# Shaping a minibinder against a CheY-like receiver domain

A phenylalanine on a loop marked this binding site, lying beside a pair of helices that mixed hydrophobic and charged side chains. The target was a CheY chemotaxis protein, or CheY-like receiver domain, from Kordiimonas.

Target sequence: MQTKKIDFSKLNALIAMSNDQLGRSVWHFLRDQGIGSCMMVTSAKDAVARMQANRFNLYFVDYDLPEFGGVDFIKFLRLCDGDIAEAFAVMVIPSPDKEKVMAARDGGCHEILGLPLTAKLLMTRMTHMIGNPKPFIRAATYIGPCRRREVVRIYHGTDRRNRSRLVNA

Starting minibinder, 63 residues: MEKELDEETLRRVLERAQELRLDRLAERLVKFFSKKGPDPEEVIREVEEFLEMMEKVRRRGSR

All structures and changes in binding described here were computed, not measured.

The loop phenylalanine was target F68. At the start, binder helix 2 met target F68 and D72, while binder helix 3 ran across target V48, F68 and F76 toward C80 and D81. Each variant was built on the best design so far, called the working design, and compared with it. Mutations always refer to the binder.

## 1. M54I

Binder M54, in helix 3, lay against target V48, F68 and F76. Between M54I and the working design, the predicted advantage went to the working design, which was kept.

Isoleucine touched V48 and F76 but missed F68, and several contacts around the start of binder helix 2 disappeared. A shorter, branched side chain probably could not span this hydrophobic patch as flexible methionine did.

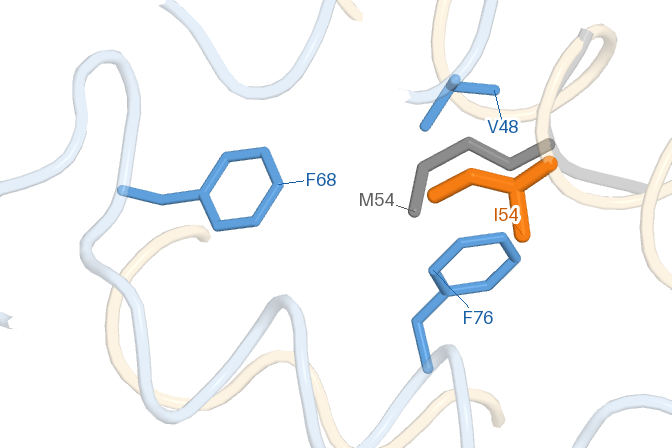
M54I, with the old side chain in gray, the new one in orange, and target V48, F68 and F76 in blue. Only one of the repeated predictions is pictured each time, with dashes for its possible hydrogen bonds; the discussion ignores those that don't recur across predictions.

## 2. R58K

Binder R58, late in helix 3, touched target L79 and C80 and hydrogen-bonded to the backbones of L79 and D81. With R58K, predicted engagement was preserved, and the working design stayed as it was.

Lysine lost the hydrogen bonds but still touched L79 and C80, while binder L20 gained contact with target F76. Those bonds apparently mattered little, or the new contact compensated.

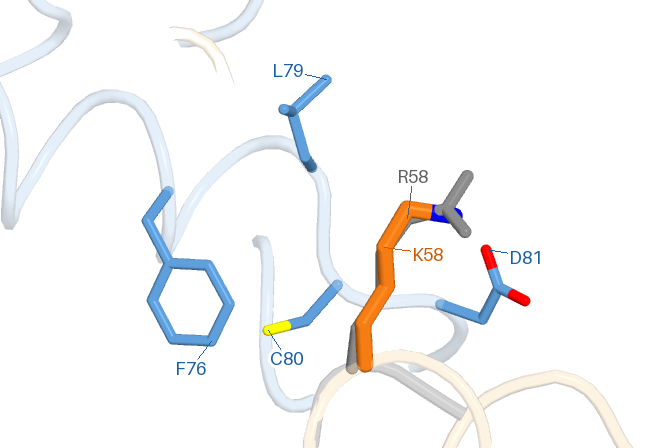
R58K beside target F76, L79, C80 and D81.

## 3. F50R

Binder F50, in helix 3, covered target A44, K45, V48 and F68. The F50R variant's modelled engagement remained steady, and the mutation was not adopted.

Arginine sat near the like-charged target K45 but formed a salt bridge with target E67. Elsewhere, binder R28 gained a salt bridge to target D72 as binder L22 lost contacts. New charge pairs may have offset the lost hydrophobic packing.

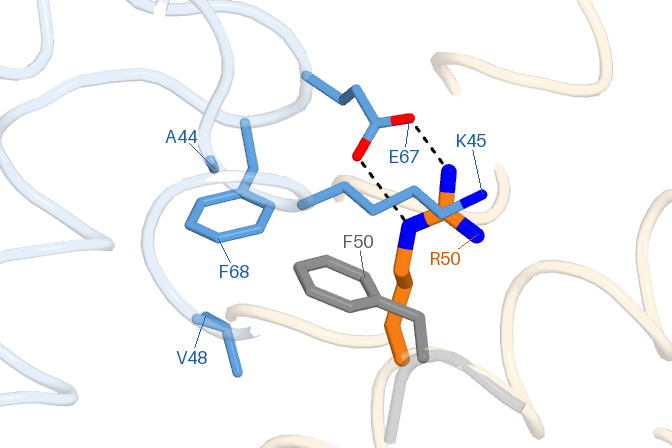
F50R among target A44, K45, V48, E67 and F68.

## 4. R60H

Binder R60, near the end of helix 3, leaned on target Q52 and made hydrogen bonds with Q52 and R55. Following R60H, the binder was predicted to bind about as strongly as before, and R60 stayed.

Histidine made no lasting target contact, and binder R58 lost its hydrogen bond to target L79. These peripheral interactions therefore seemed to contribute little.

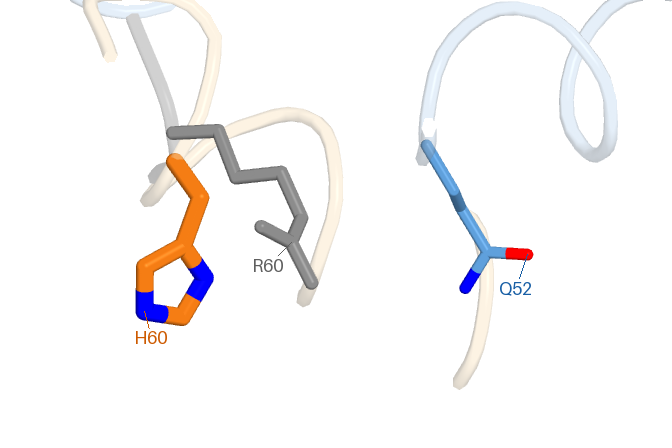
R60H with target Q52.

## 5. M54V

This mutation placed valine where binder M54 spanned target V48, F68 and F76. In the M54V variant, predicted recognition of the target was poorer than in the working design, so methionine remained.

The variant could not be placed reliably on the target, leaving no contacts to interpret. Valine, like isoleucine, branches close to the backbone and suits helices less well than methionine, so both reach and helix stability may have suffered.

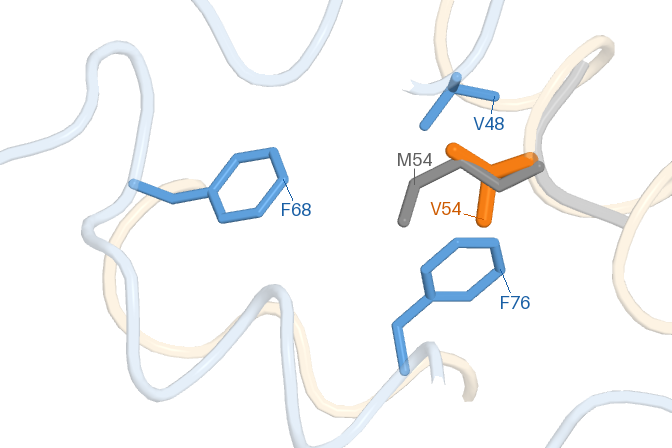
M54V with target V48, F68 and F76.

## 6. R24K

Binder R24, in helix 2, touched target Y63, F68 and D72, hydrogen-bonding to Y63 and, through its own backbone, to D72. R24K against the working design was a tie in predicted binding, and arginine was retained.

Lysine kept the F68 and D72 contacts but let go of Y63, and binder L25 lost its backbone hydrogen bond to D72. The link to target Y63 appeared dispensable.

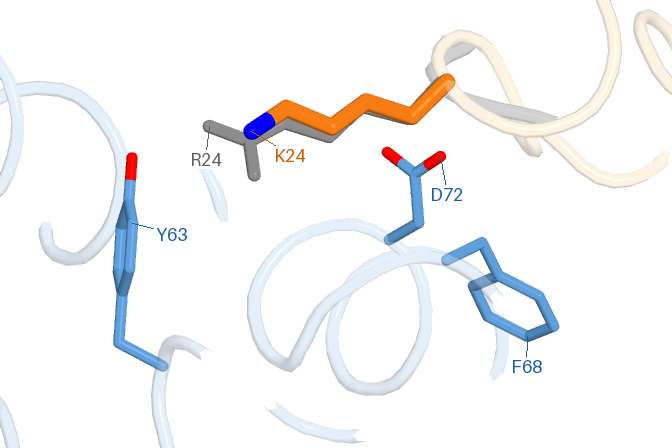
R24K near target Y63, F68 and D72.

## 7. L20Q/M53Q

Binder L20, in helix 1, only grazed target F76 and L79, whereas M53, in helix 3, rested on target K45, V48, A49 and Q52. When the binder took on L20Q/M53Q, its engagement was expected to be preserved. Neither mutation was carried forward.

Binder Q20 had no stable partner, and Q53 touched only target Q52. Helix 2 traded contacts, with L22 losing its own while R28 engaged target F68 and D72 and F32 reached target E67. This exchange may have masked a local cost.

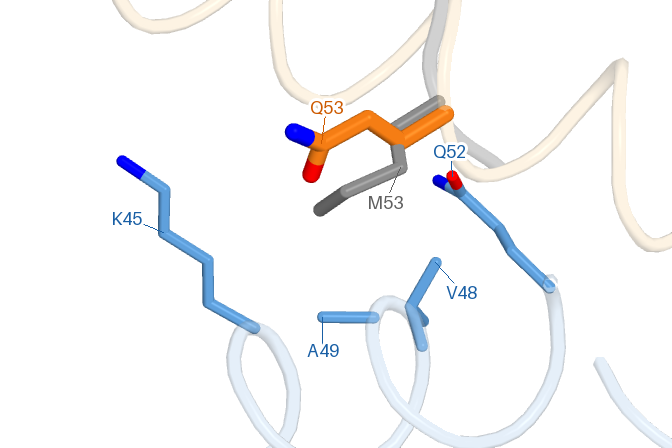
M53Q facing target K45, V48, A49 and Q52.

## 8. F33Y

Binder F33, in helix 2, had no consistent contact with the target. The F33Y variant's predicted engagement intensified, and it became the working design.

Tyrosine merely brushed target K45 and E67, too little to explain the gain. Elsewhere, binder L25 settled against target D72 and binder R28 hydrogen-bonded to the backbone of target F68, while binder R21 and L22 lost contacts. The added hydroxyl may have acted indirectly, by changing how helix 2 was seated.

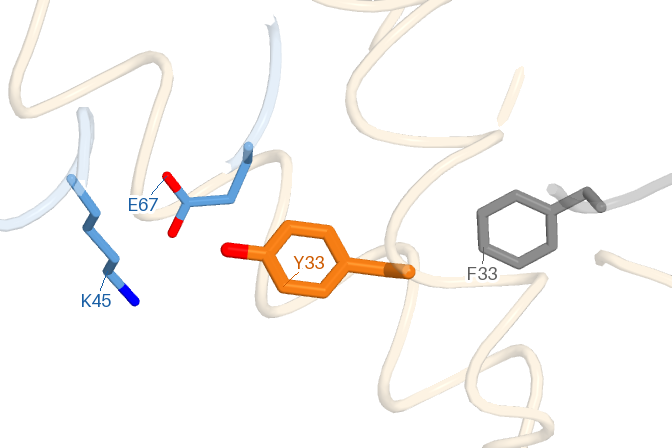
F33Y near target K45 and E67, with the old binder laid onto the new pose.

## 9. E49W/R58V

In helix 3, binder E49 formed a salt bridge with target K45, while binder R58 touched target C80 and shared a backbone hydrogen bond with D81. Following E49W/R58V, the binder was predicted to bind more weakly, and the pair was dropped.

Tryptophan touched K45 but could not pair with its charge. Valine kept the C80 and D81 contacts and added target F76, while binder R28 lost its hydrogen bond to target F68. The missing salt bridge was a plausible cause, although neither mutation was tested alone.

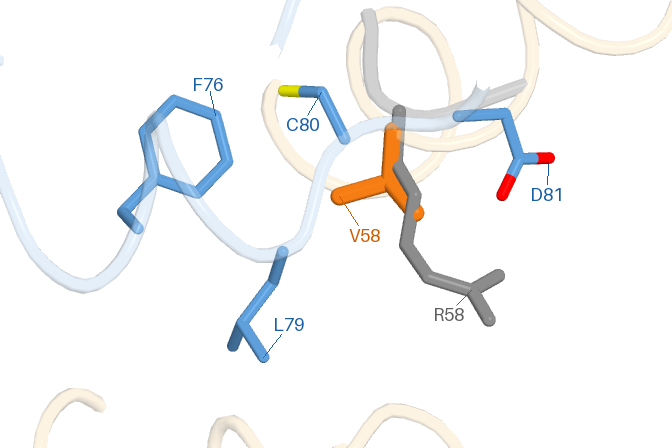
R58V beside target F76, L79, C80 and D81.

## 10. R28Y/S62N

Binder R28, in helix 2, now lay against target F68, hydrogen-bonded to its backbone and formed a salt bridge with target D72. Binder S62, ending helix 3, touched target D81. In the R28Y/S62N variant, computed recognition was far poorer than in the working design, which stood.

Tyrosine found no steady contact, and asparagine only skimmed D81. Losing arginine's charge and hydrogen bonding probably did much of the damage, though S62N could have contributed.

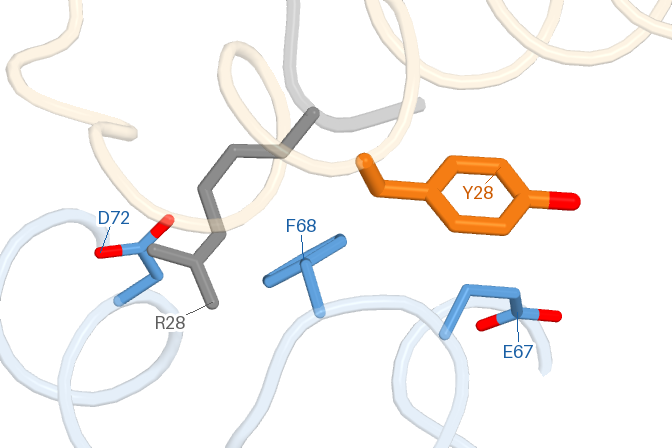
R28Y with target E67, F68 and D72.

## 11. L25Y

Binder L25, in helix 2, sat against target F68 and D72. Between L25Y and the working design, the predicted advantage went to the variant, which became the new working design.

Tyrosine kept those contacts, reached target F76 and hydrogen-bonded to the backbones of D72 and F76. A ring bearing a polar group seemed well suited to a spot where aromatic side chains flanked accessible backbone.

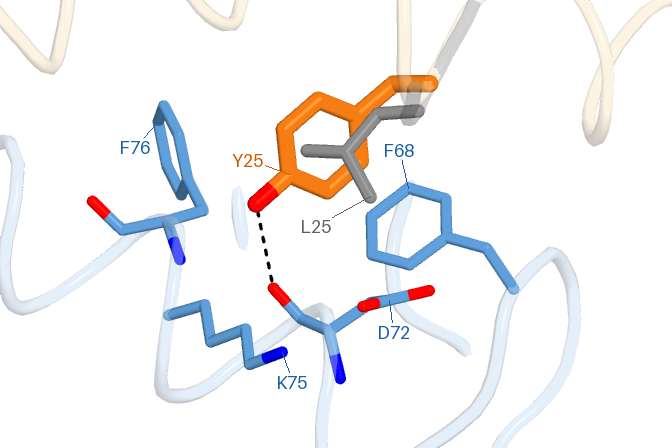
L25Y among target F68, D72, K75 and F76.

## 12. Y25K/R28V

Binder Y25 contacted target F68, D72 and F76, and one helical turn away R28 held the F68 backbone and the charge of D72. With Y25K/R28V, predicted engagement was severely impaired, and both mutations were discarded.

Lysine retained most of tyrosine's contacts but lost the hydrogen bond to F76. Valine touched F68 with neither a hydrogen bond nor a salt bridge. Together with variant 10, this suggested that R28 was important, although losing the ring at position 25 may also have hurt.

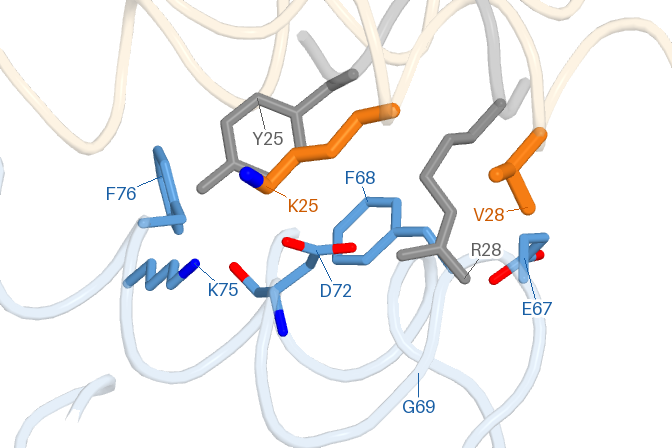
Y25K/R28V facing target E67, F68, G69, D72, K75 and F76.

## 13. F50Y/S62N

In helix 3, binder F50 now touched target A44, K45, V48, E67 and F68, and binder S62 touched target D81. The F50Y/S62N variant's modelled engagement faded, and the working design was unchanged.

Tyrosine hydrogen-bonded to E67 and the K45 backbone but left A44 and V48, and binder E49 lost its salt bridge to K45. Asparagine still touched D81. Unlike arginine in variant 3, tyrosine brought no salt bridge to repay the lost packing, which may explain the difference, though S62N's share was unknown.

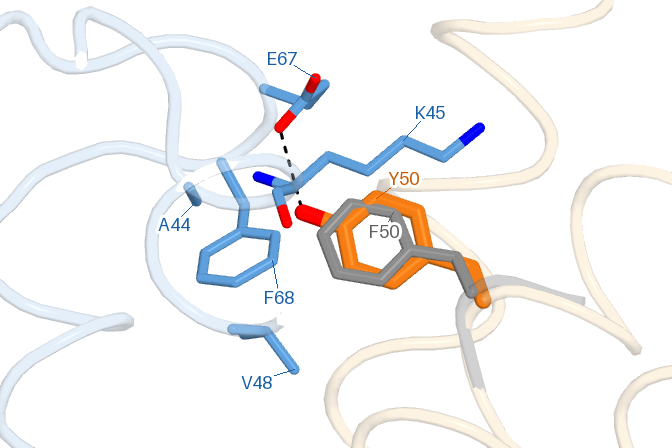
F50Y among target A44, K45, V48, E67 and F68.

## 14. F32S

Binder F32, in helix 2, rested on the target loop at P66 and E67. Following F32S, the binder was expected to bind more weakly, so phenylalanine stayed.

Serine reached E67 but not P66. Aromatic rings stack well against proline, and a small polar side chain probably could not replace that surface.

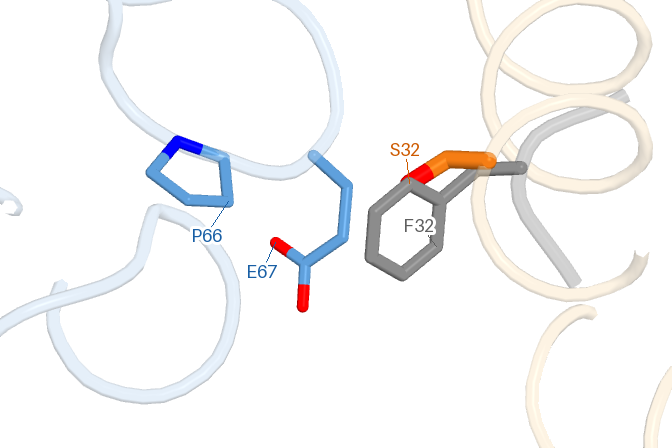
F32S beside target P66 and E67.

## 15. R58K

R58K recurred, now alongside F33Y and L25Y. Binder R58 touched target L79 and C80 and shared a backbone hydrogen bond with D81. In the variant, predicted recognition was about equal to that of the working design, which was retained.

Lysine kept the L79 and D81 interactions but lost C80, while binder L22 gained contact with target F76. Either long, basic side chain again seemed adequate.

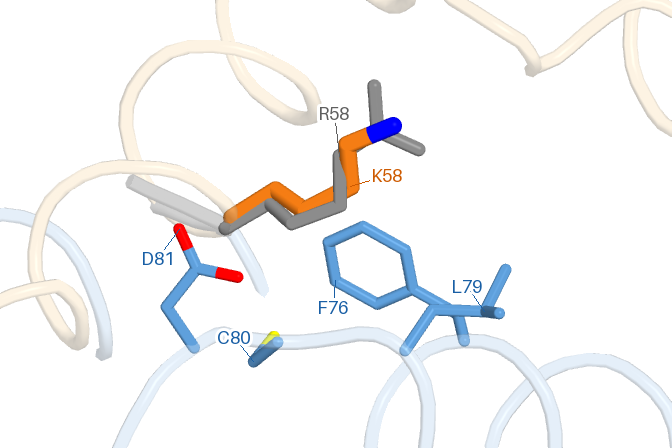
R58K with target F76, L79, C80 and D81.

## 16. R63I

Binder R63, the last residue of the chain, made only glancing contact with target R55. R63I against the working design was a tie in computed binding, and it was not adopted.

Isoleucine had no persistent contact, suggesting that this terminal position lay largely outside the interface.

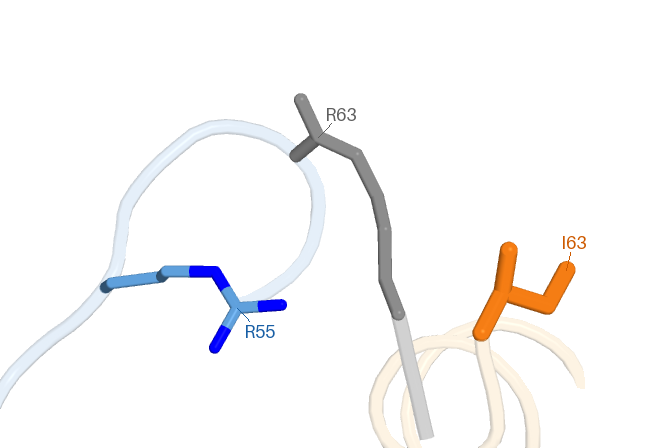
R63I near target R55.

## 17. Y25H/R63Q

Binder Y25 lay against target F68, D72 and F76, hydrogen-bonding to the D72 and F76 backbones, while binder R63 grazed target R55. When the binder took on Y25H/R63Q, its predicted engagement was enhanced, and both mutations were kept.

Histidine preserved the packing and the bond to D72, though not the bond to F76. Glutamine still only grazed R55. The contacts did not explain the gain: a smaller polar ring may have fitted better, or removing a positive charge near R55 may have helped, although R63I had brought no such benefit.

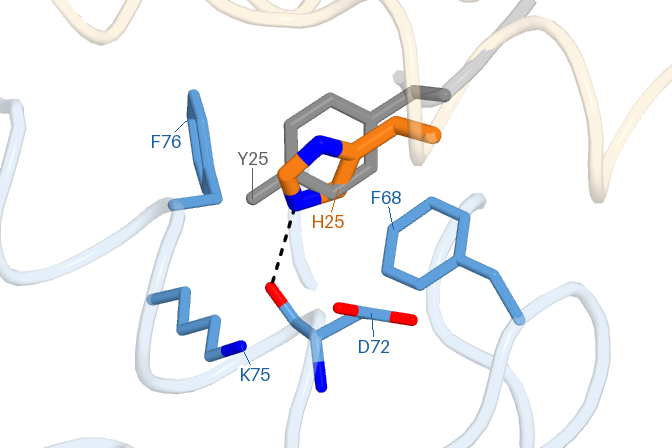
Y25H among target F68, D72, K75 and F76.

## What the target wants from a binder

The best design overall carried L25H/F33Y/R63Q relative to the start. It was predicted to bind far better than the starting design, and its interface was modelled with confidence.

Final sequence: MEKELDEETLRRVLERAQELRLDRHAERLVKFYSKKGPDPEEVIREVEEFLEMMEKVRRRGSQ

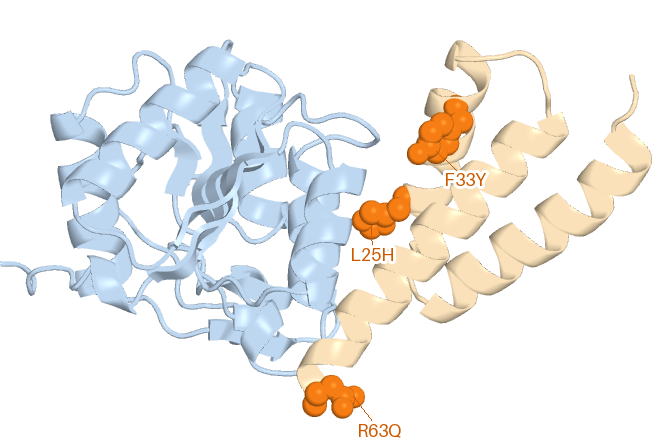
The final complex, with the target in pale blue, the binder in pale orange, and the side chains changed by L25H/F33Y/R63Q as orange spheres.

On binder helix 2, the predictions favored a polar aromatic residue at position 25, histidine or tyrosine, touching target F68 and F76 and bonding to the D72 backbone. They favored arginine at 28, paired with target D72 and the F68 backbone. Both of the largest predicted losses removed it, though always alongside another mutation. Phenylalanine at 32 covered target P66, and tyrosine at 33 seemed to help indirectly.

On binder helix 3, they favored long, unbranched methionine at 54 across target V48, F68 and F76, and probably an acidic residue at 49 opposite target K45. Binder F50, M53 and V57 completed the hydrophobic face, although arginine was tolerated at 50, glutamine was tolerated at 53 in a paired mutation, and 57 was never varied. Positions 24 and 58 accepted lysine, and the side chains at 60 and 63 appeared to matter little.

The predictions argued against short, branched residues at binder position 54 and serine at 32. Less certainly, because the evidence came from paired mutations, they also argued against tyrosine at 50 and against giving up the salt bridges to target D72 and K45.